The target is the protein component of ribonuclease P, the enzyme that trims precursor tRNAs, from a Cytophagales bacterium. Its site spreads over helices, strands and loops, mixing arginines with acidic and aromatic side chains.

The target sequence, possibly one domain of the protein: MSQTFKKYERLCHKKVIESLFDRGNPLNKSFAVYPIRVIYQKTEKEQLAPKVLFSVSKRSFKKAVDRNLLKRRLREAYRLHKSLVSNPQLNIVFLYTPRVETSYQEIEKAMVSILQRIQ

The starting binder, an antibody Fv: VH: QVQLQQSGPRLVRPSQTLSLTCAISGDSVSSTGIEWSWIRQSPSRGLEWLGRTIYLSEWKNYYAVSVKSRITVNPDTSRNQFTLQLNSVTPEDTALYYCARDGDRRPGYQLFEYWGQGTLVTVSS VL: QSALTQPASVSGSPGQSITISCTGTSSNNLEYKEVSWYQQHPDKAPKVLLYDVSFRPSGVSSRFSGSKSGNTASLTISGLQAEDQADYHCSSYTDSVEDVFGGGTKLTVL

Co-folded model of the target and the binder:
């Protein structure tokens, strides 16, 4: 599988995104590997690869430049290691949980661990 | 700054409906993905979550199984508040009732960061 | 039965460190879940100390720390002070995402 990150891999559908952020949705599974919390669900809709979203809270980081840096690190770590996920029928959100910046190496280590645990 | 102000009666007779209101300032009850909860506390049961309402393109309600048949949590966008209704109360429903809002992290986190002042409700003849 | 088990009471002397445990059940296992901790003084609403196991909100002393190993979360208070005397509650959620609290722990500072 290519290590690029394609447009069809982006989770953009408003209602799907909202369903992942609804804790009461029984389809959702989640866990954390510092500094990332993952929320994911299986989908019946055919798709070529998992659809993913990278989220950094405005409440944790007030400056857009800081949020964009962390989102970029999350996306790069996912892009390099996404072949660890064999099931394309997943919608996934990766949440950056700390209120302090962490290194790319820490983010990458956590991403690999997460992707190995997502079936 | 988010503040939650509770109101409602402090004495309710058995079989009647307990109704409490939580008025919100510093935020909107319809803020997307923010959870608005009712939690009660008694010596015998400790802290007990009762239910929540959340707006995600539509209103969704989630209730504890123990009270699911008797509870309703209603948002009121015009007054910027949310209410608890608990039907058919018994003395076991005597408790200190709190409203609460999740933290500033975003939807998907379990955290009760903002609490109302509490309302002691006694259910007695 | 409470979904989360805490000791009913703990005690310590000023300057000591104490730890309060919070253990899930087989049906409400904490291993892959968030855990939050709340401090409650008499006649006050609970106040969050920690969320997602170990994160402190602004304004919470670094004397409060949290960890989790398997099905047991822990709150540690170092450098115990008289004002730490309070009730402490852990919280998590069931697999069906009902929020749950431990039974609470009364901390006495001797």
């Amino acid at each position: 599988m290519s290590q690029t990150f394609k447009k069809y891999e982006r989770l953009c559908h408003k209602k799907v995104i909202e369903s992942l952020f609804d804790r009461g949705n029984p389809l959702n599974k989640s866990f954390a590997v510092y500094p990332i919390r993952v929320i994911y669900q299986k989908t019946e809709k055919e798709q070529l690869a998992p659809k993913v979203l990278f989220s950094v809270s405005k409440r944790s980081f007030k400056k857009a430049v800081d949020r964009n840096l962390l989102k970029r690190r999350l996306r790069e770590a996912y892009r390099l290691h996404k072949s660890l996920v064999s099931n394309p029928q997943l919608n996934i959100v990766f949440l950056y949980t700390p209120r302090v910046e962490t290194s790319y190496q820490e983010i990458e280590k956590a991403m690999v661990s997460i992707l190995q645990r997502i079936q | 700054q988010v503040q939650l102000q509770q109101s409602g009666p402090r004495l309710v007779r058995p079989s009647q409906t307990l109704s409490l209101t939580c008025a919100i300032s510093g935020d909107s009850v319809s803020s997307t993905g923010i959870e608005w909860s009712w939690i009660r506390q008694s010596p015998s049961r400790g802290l007990e979550w009762l239910g929540r309402t959340i707006y995600l393109s539509e209103w969704k309600n989630y209730y504890a199984v123990s009270v699911k048949s008797r509870i309703t949590v209603n948002p009121d966008t015009s007054r910027n508040q949310f209410t608890l209704q608990l039907n058919s109360v018994t003395p076991e429903d005597t408790a200190l009732y709190y409203c609460a809002r999740d933290g500033d992290r975003r939807p998907g986190y379990q955290l009760f960061e903002y609490w109302g002042q509490g309302t002691l409700v006694t259910v007695s003849s | 039965q409470s979904a989360l088990t805490q000791p009913a009471s703990v005690s310590g002397s000023p300057g000591q460190s104490i730890t309060i445990s919070c253990t899930g059940t087989s049906s409400n296992n904490l291993e892959y879940k968030e855990v939050s901790w709340y401090q409650q003084h008499p006649d006050k609403a609970p106040k969050v100390l920690l969320y997602d196991v170990s994160f402190r909100p602004s304004g919470v002393s670094s004397r409060f720390s949290g960890s989790k190993s398997g099905n047991t979360a822990s709150l540690t208070i170092s450098g115990l002070q008289a004002e730490d005397q309070a009730d402490y509650h852990c919280s998590s959620y069931t697999d069906s995402v009902e929020d749950v609290f431990g039974g609470g722990t009364k901390l006495t500072v001797l």

Binder residues carry H: for the heavy chain or L: for the light chain, and unprefixed residues belong to the target. Numbering runs sequentially along each chain, following no antibody scheme. Every structure and outcome here is computed, so read each as a plausible prediction rather than a measurement. Each variant is compared with the reference, the best design so far.

Problem: H:Gln110, in CDR-H3, rests against the target's Arg23. What does the replacement H:Q110E do?

Solution: The modelled interface deteriorates, and the starting design remains the reference. An acid beside an arginine looks attractive, but the variant has no reliable pose, so contacts cannot explain the result.

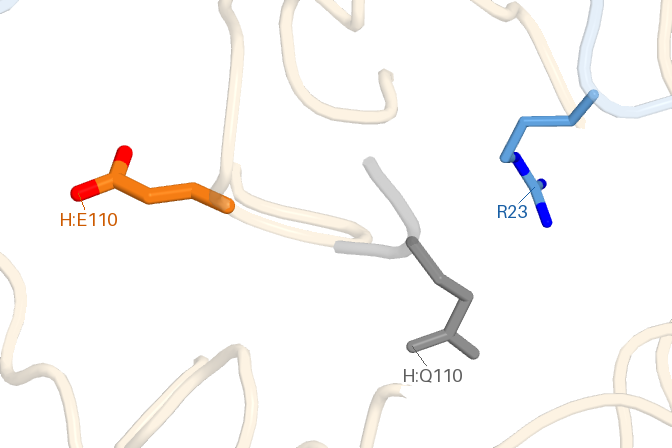
H:Q110E beside Arg23, with the old side chain gray, the new one orange and the target's residues blue. Here and below, any dashes link polar atoms that lie close in one sampled model; some don't hold up in repeat predictions, and the text doesn't count them.

Problem: H:Arg105 lies near the similarly charged Arg99, L:Glu34 touches Arg37, and L:Phe55 lies against Tyr34, Thr97 and Pro98. What follows from H:R105A, L:E34D and L:F55K?

Solution: The modelled interface deteriorates sharply, and the binder's placement becomes uncertain. Trading an aromatic contact for a charge may hurt, but no replacement is isolated.

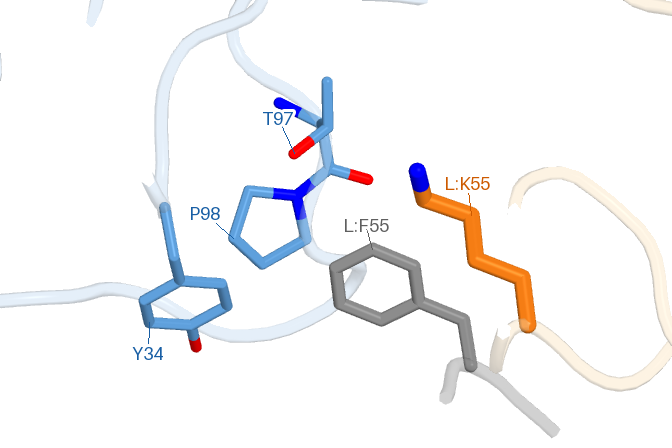
L:F55K with Tyr34, Thr97 and Pro98.

Problem: H:Leu56 contacts Glu18 and Asp22, H:Asp104 forms a salt bridge with Arg59, and framework residue L:Tyr51 grazes Arg99. How do H:L56N, H:D104Q and L:Y51D fare?

Solution: Together they make the modelled interface deteriorate. No dependable pose emerges, so lost leucine packing and a lost charge pair are only possible causes.

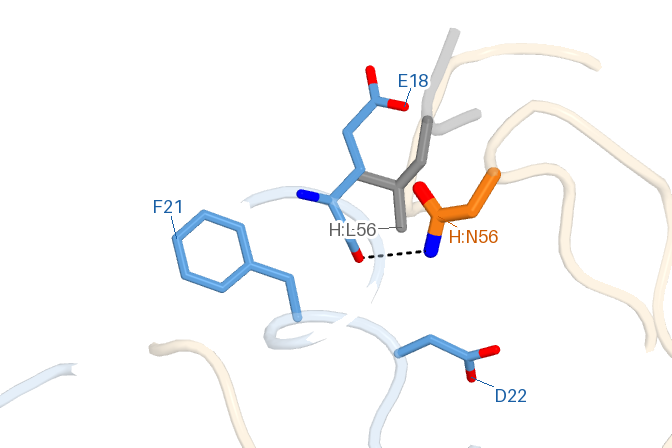
H:L56N with Glu18, Phe21 and Asp22.

Problem: H:Glu35 pairs with Arg23. H:Arg106 and H:Pro107 both touch Phe21, and H:Arg106 also hydrogen-bonds to Ser55. What happens with H:E35A, H:R106Y and H:P107A?

Solution: The modelled interface deteriorates, leaving the pose unresolved. Alanine cannot keep the salt bridge to Arg23, which plausibly contributes.

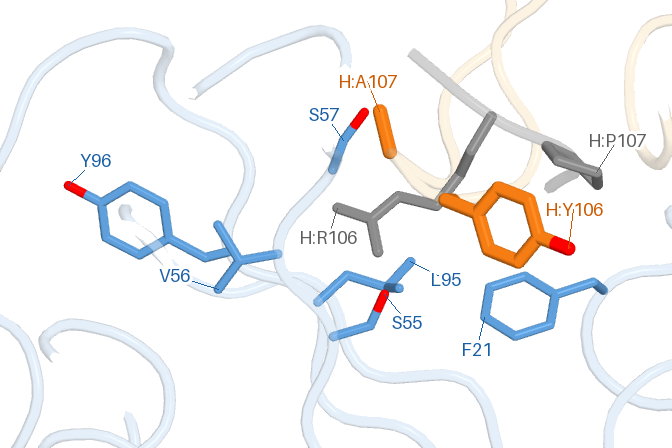
H:R106Y and H:P107A with Phe21, Ser55, Ser57 and Leu95.

Problem: H:Lys60, in CDR-H2, makes a salt bridge with Asp22, while H:Pro107 meets Phe21. What about H:K60N with H:P107A?

Solution: The modelled interface deteriorates severely, with no trustworthy pose to inspect. Losing the charge pair, proline's rigidity or both could be responsible.

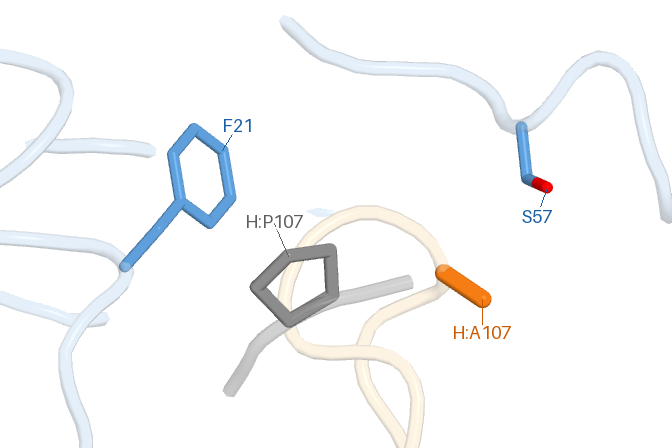
H:P107A with Phe21 and Ser57.

Problem: In CDR-H3, H:Asp102 has no consistent target contact, and H:Pro107 sits against Phe21. What do H:D102F and H:P107E bring?

Solution: The modelled interface improves, and this variant becomes the reference. The binder shifts: H:Phe102 lies against Arg23, H:Glu107 makes a backbone hydrogen bond with Ser57, and H:Arg105 reaches Arg23 and Ile39, while H:Asp104 loses its bridge to Arg59. An aromatic ring can suit arginine's flat face, though either replacement may drive the gain.

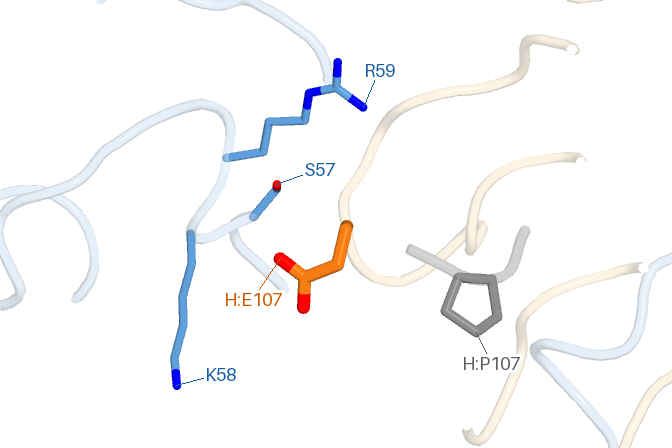
H:P107E with Ser57, Lys58 and Arg59.

Problem: H:Ser57 hydrogen-bonds to Glu18, H:Arg105 touches Arg23 and Ile39 near Arg37, and L:Asp99 pairs with Arg23. How do H:S57R, H:R105K and L:D99E compare?

Solution: The modelled interface deteriorates greatly. The two conservative replacements keep their contacts, whereas H:Arg57 trades the hydrogen bond for packing against Lys14 and Glu18. A bulky cation beside Lys14 may be unwelcome, but the contacts hardly explain so large a drop.

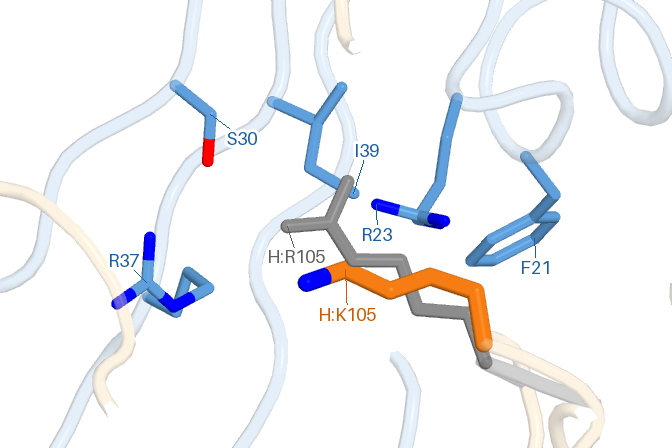
H:R105K with Arg23, Arg37 and Ile39.

Problem: H:Phe102 and L:Val97, in CDR-L3, both lean on Arg23. What comes of H:F102L and L:V97G?

Solution: The modelled interface holds about level, and the reference stays. Leucine still contacts Arg23, glycine only brushes it, and H:Glu107 and H:Tyr109 gain hydrogen bonds. An aromatic ring at H:102 therefore seems optional.

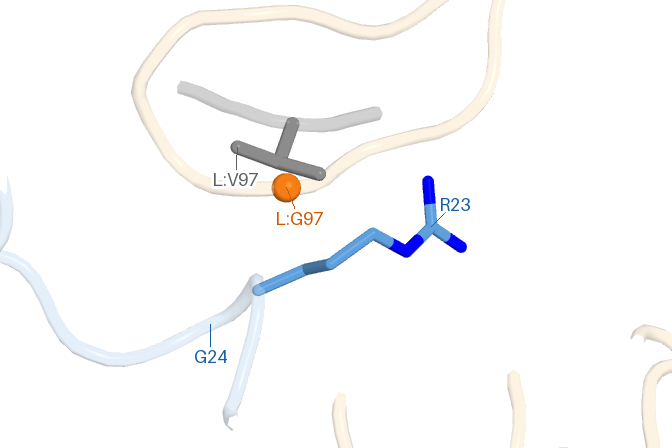
L:V97G with Arg23 and Gly24.

Problem: H:Ser57 hydrogen-bonds to Glu18, and H:Tyr109 lies along Arg59. What is the effect of H:S57G and H:Y109I?

Solution: Little changes in the modelled interface, and neither is kept. Isoleucine maintains the Arg59 contact, while glycine scarcely reaches Glu18, suggesting that the serine's hydrogen bond is dispensable here.

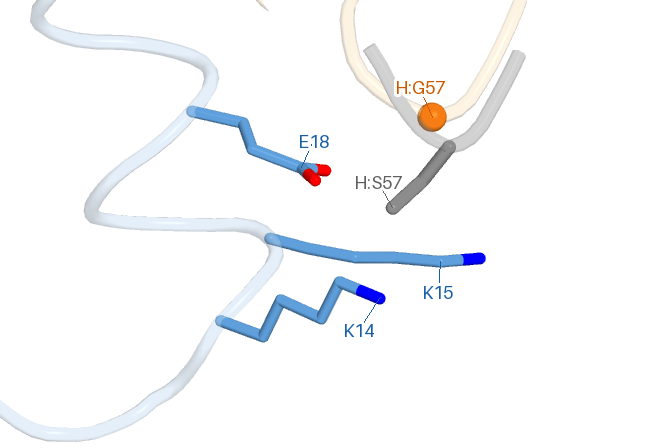
H:S57G with Lys14, Lys15 and Glu18.

Problem: H:Arg105 contacts Arg23 and Ile39 close to Arg37, and H:Tyr109 contacts Arg59. Where do H:R105L and H:Y109G lead?

Solution: The modelled interface is essentially unchanged, so the reference stands. Leucine settles against Phe21 and Arg23, glycine makes no lasting contact, and H:Glu107 gains a salt bridge to Arg59. Both replacements could be neutral, or their effects could cancel.

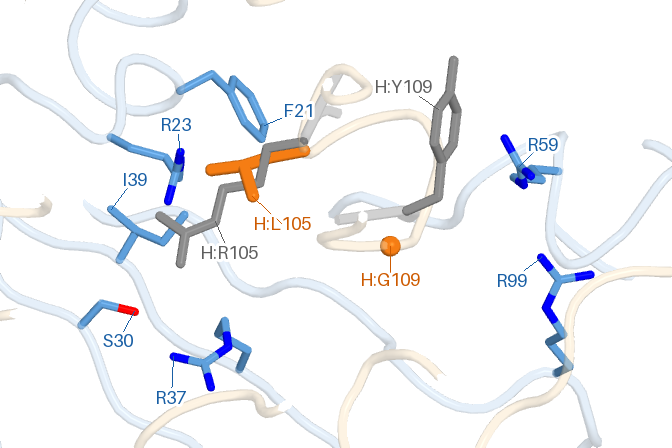
H:R105L and H:Y109G with Phe21, Arg23, Arg37 and Arg59.

Problem: H:Thr32, in CDR-H1, skims Glu18, and L:Asp99 forms a salt bridge with Arg23. What do H:T32A and L:D99P do?

Solution: The modelled interface deteriorates. Alanine loses touch with the target, and proline only grazes Arg23. The missing salt bridge is the likeliest cause, although proline may also strain its loop.

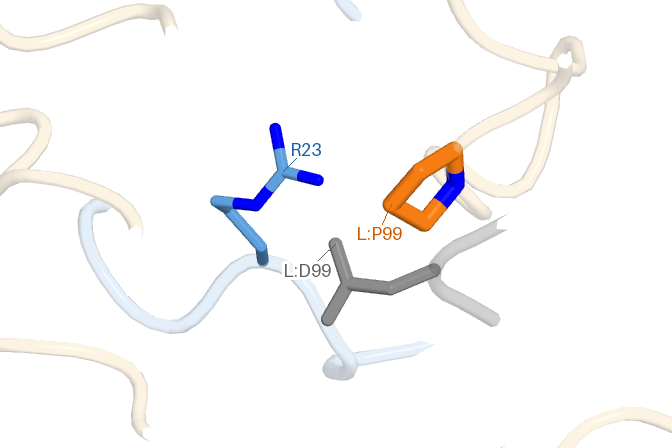
L:D99P with Arg23.

Problem: H:Phe102 and L:Val97 both contact Arg23. What if L:V97G is paired with H:F102N?

Solution: With this pair, the modelled interface deteriorates. Both new residues hardly reach Arg23, and L:Glu34 loses a salt bridge to Arg37. The same glycine is tolerated alongside H:Leu102, so the difference points to asparagine: H:102 appears to favor a hydrophobic side chain.

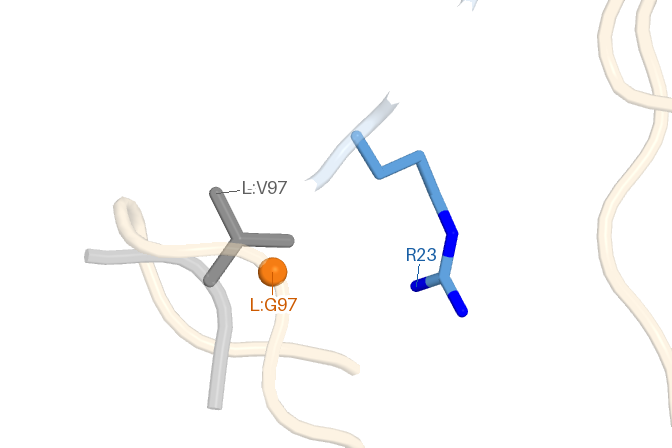
L:V97G with Arg23.

Problem: H:Leu111 has no stable target contact. L:Tyr32 touches Phe31 and Arg117 and makes a backbone hydrogen bond with Arg37, and L:Phe55 meets Pro98. How do H:L111Y, L:Y32G and L:F55Q fare?

Solution: The modelled interface improves, and all three enter the reference. H:Tyr111 just brushes Arg59, both light-chain positions lose their contacts, and new hydrogen bonds join H:Glu107 to Ser57 and H:Tyr109 to Ser60. Less light-chain bulk may let CDR-H3 settle better, but the credit cannot be divided.

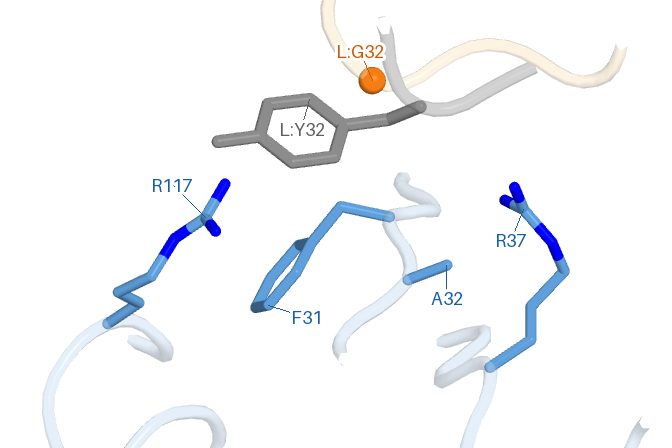
L:Y32G with Phe31, Ala32, Arg37 and Arg117.

Problem: H:Arg52 puts a positive charge near Arg23, and L:Arg56 has a backbone hydrogen bond with Arg99. What results from H:R52G and L:R56F?

Solution: The modelled interface stays much the same, as does the reference. The like-charge pairing and that hydrogen bond disappear, and H:Trp49 meets Arg23 while H:Phe102 leaves it. Any relief from repulsion may be offset by lost contacts, and neither replacement is kept.

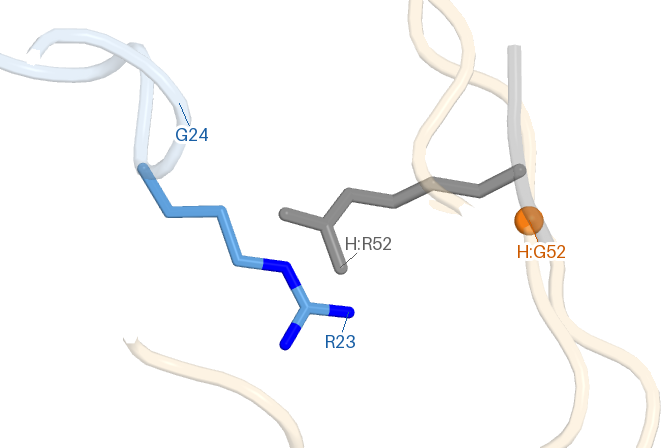
H:R52G with Arg23 and Gly24.

Problem: H:Tyr109 touches Arg59 and Arg99 and hydrogen-bonds to Ser60, while L:Ser58 grazes Arg99. What about H:Y109Q with L:S58Q?

Solution: The modelled interface holds steady, and neither is carried forward. H:Gln109 touches and hydrogen-bonds to Arg59, while L:Gln58 stays peripheral. Like the isoleucine and glycine variants, this suggests that H:109 is permissive.

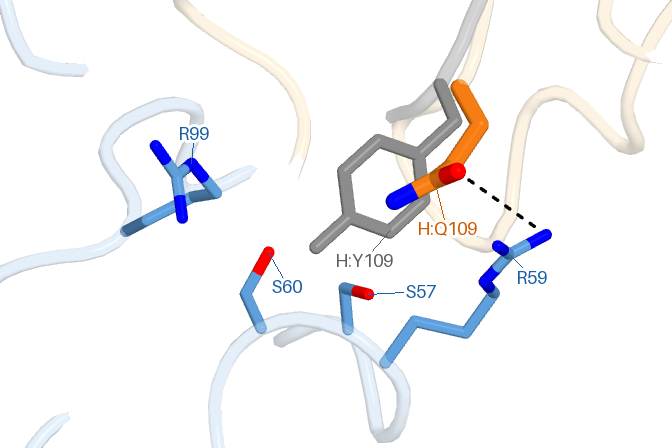
H:Y109Q with Arg59, Ser60 and Arg99.

Problem: H:Arg105 now contacts Phe21, Arg23 and Ile39, hydrogen-bonds to Ser30 and lies near Arg37. What does H:R105L do alone?

Solution: The modelled interface improves, and leucine joins the reference. It keeps the Phe21 and Arg23 contacts, while H:Leu56 reaches Phe21, H:Glu107 pairs with Arg59, and the H:Gly108 backbone hydrogen-bonds to Arg37. Leucine probably preserves packing while removing a positive charge from among arginines. Its earlier neutral showing may reflect the accompanying H:Y109G or the different reference.

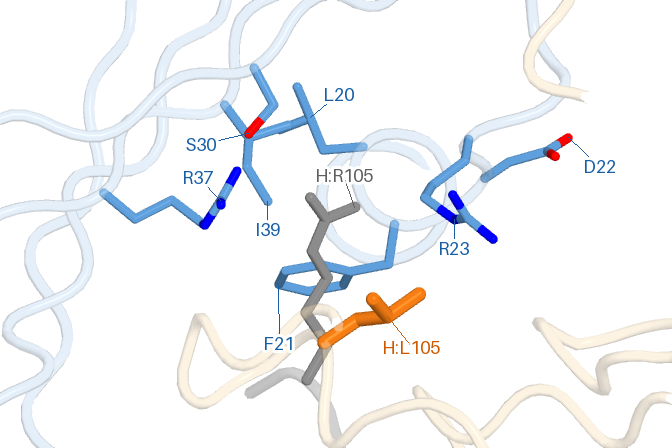
H:R105L with Phe21, Arg23, Ser30, Arg37 and Ile39.

Problem: H:Thr32 rests on Glu18, and L:Gln55 now touches Tyr34. What happens with H:T32E and L:Q55W?

Solution: The modelled interface deteriorates, so both are dropped. Tryptophan touches Tyr34 and Pro98, but H:Glu32 sets an acid beside Glu18, H:Ser57 loses its backbone hydrogen bond there, and H:Glu107 loses its bridge to Arg59. Repulsion is a likely cause, though tryptophan's bulk may contribute.

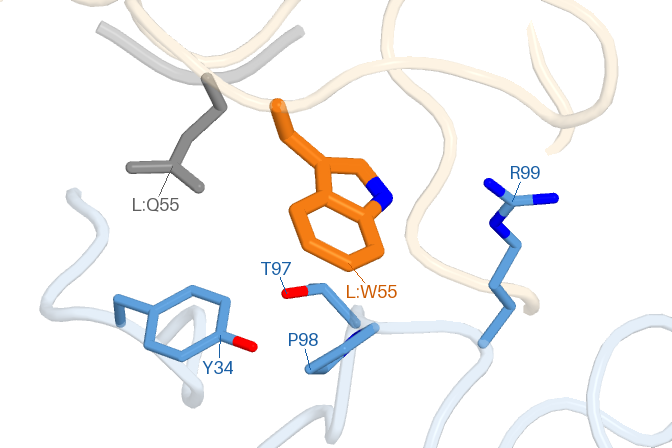
L:Q55W with Tyr34, Thr97, Pro98 and Arg99.

The best design overall carries H:D102F, H:R105L, H:P107E, H:L111Y, L:Y32G and L:F55Q. Its modelled interface improves greatly on the start and is predicted with confidence.

Its sequence: VH: QVQLQQSGPRLVRPSQTLSLTCAISGDSVSSTGIEWSWIRQSPSRGLEWLGRTIYLSEWKNYYAVSVKSRITVNPDTSRNQFTLQLNSVTPEDTALYYCARFGDLREGYQYFEYWGQGTLVTVSS VL: QSALTQPASVSGSPGQSITISCTGTSSNNLEGKEVSWYQQHPDKAPKVLLYDVSQRPSGVSSRFSGSKSGNTASLTISGLQAEDQADYHCSSYTDSVEDVFGGGTKLTVL

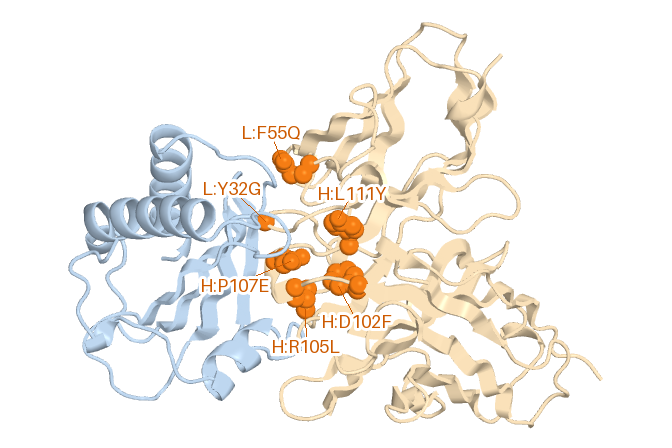
The final complex, with the target pale blue, the binder pale orange and side chains that differ from the start as orange spheres.

The predictions favor a binder that surrounds Arg23 with acids at H:35 and L:99 and hydrophobic side chains at H:102 and H:105. Phenylalanine or leucine serves at H:102, while leucine at H:105, the only gain traced to a single replacement, also covers Phe21 alongside H:Leu56 and H:Arg106. Around this core, the favored design pairs H:Glu107 with Arg59 and L:Asp52 with Arg37, and meets Glu18 and Asp22 with H:Ser57, H:Lys60 and H:Tyr62.

H:109 appears tolerant, and L:32 and L:55 need not be aromatic. The predictions disfavor arginine relative to leucine at H:105, asparagine at H:102 and, in the starting design, glutamate at H:110. Less certainly, because these replacements come in groups, they argue against removing the acids around Arg23, placing an acid beside Glu18 or putting a bulky cation at H:57.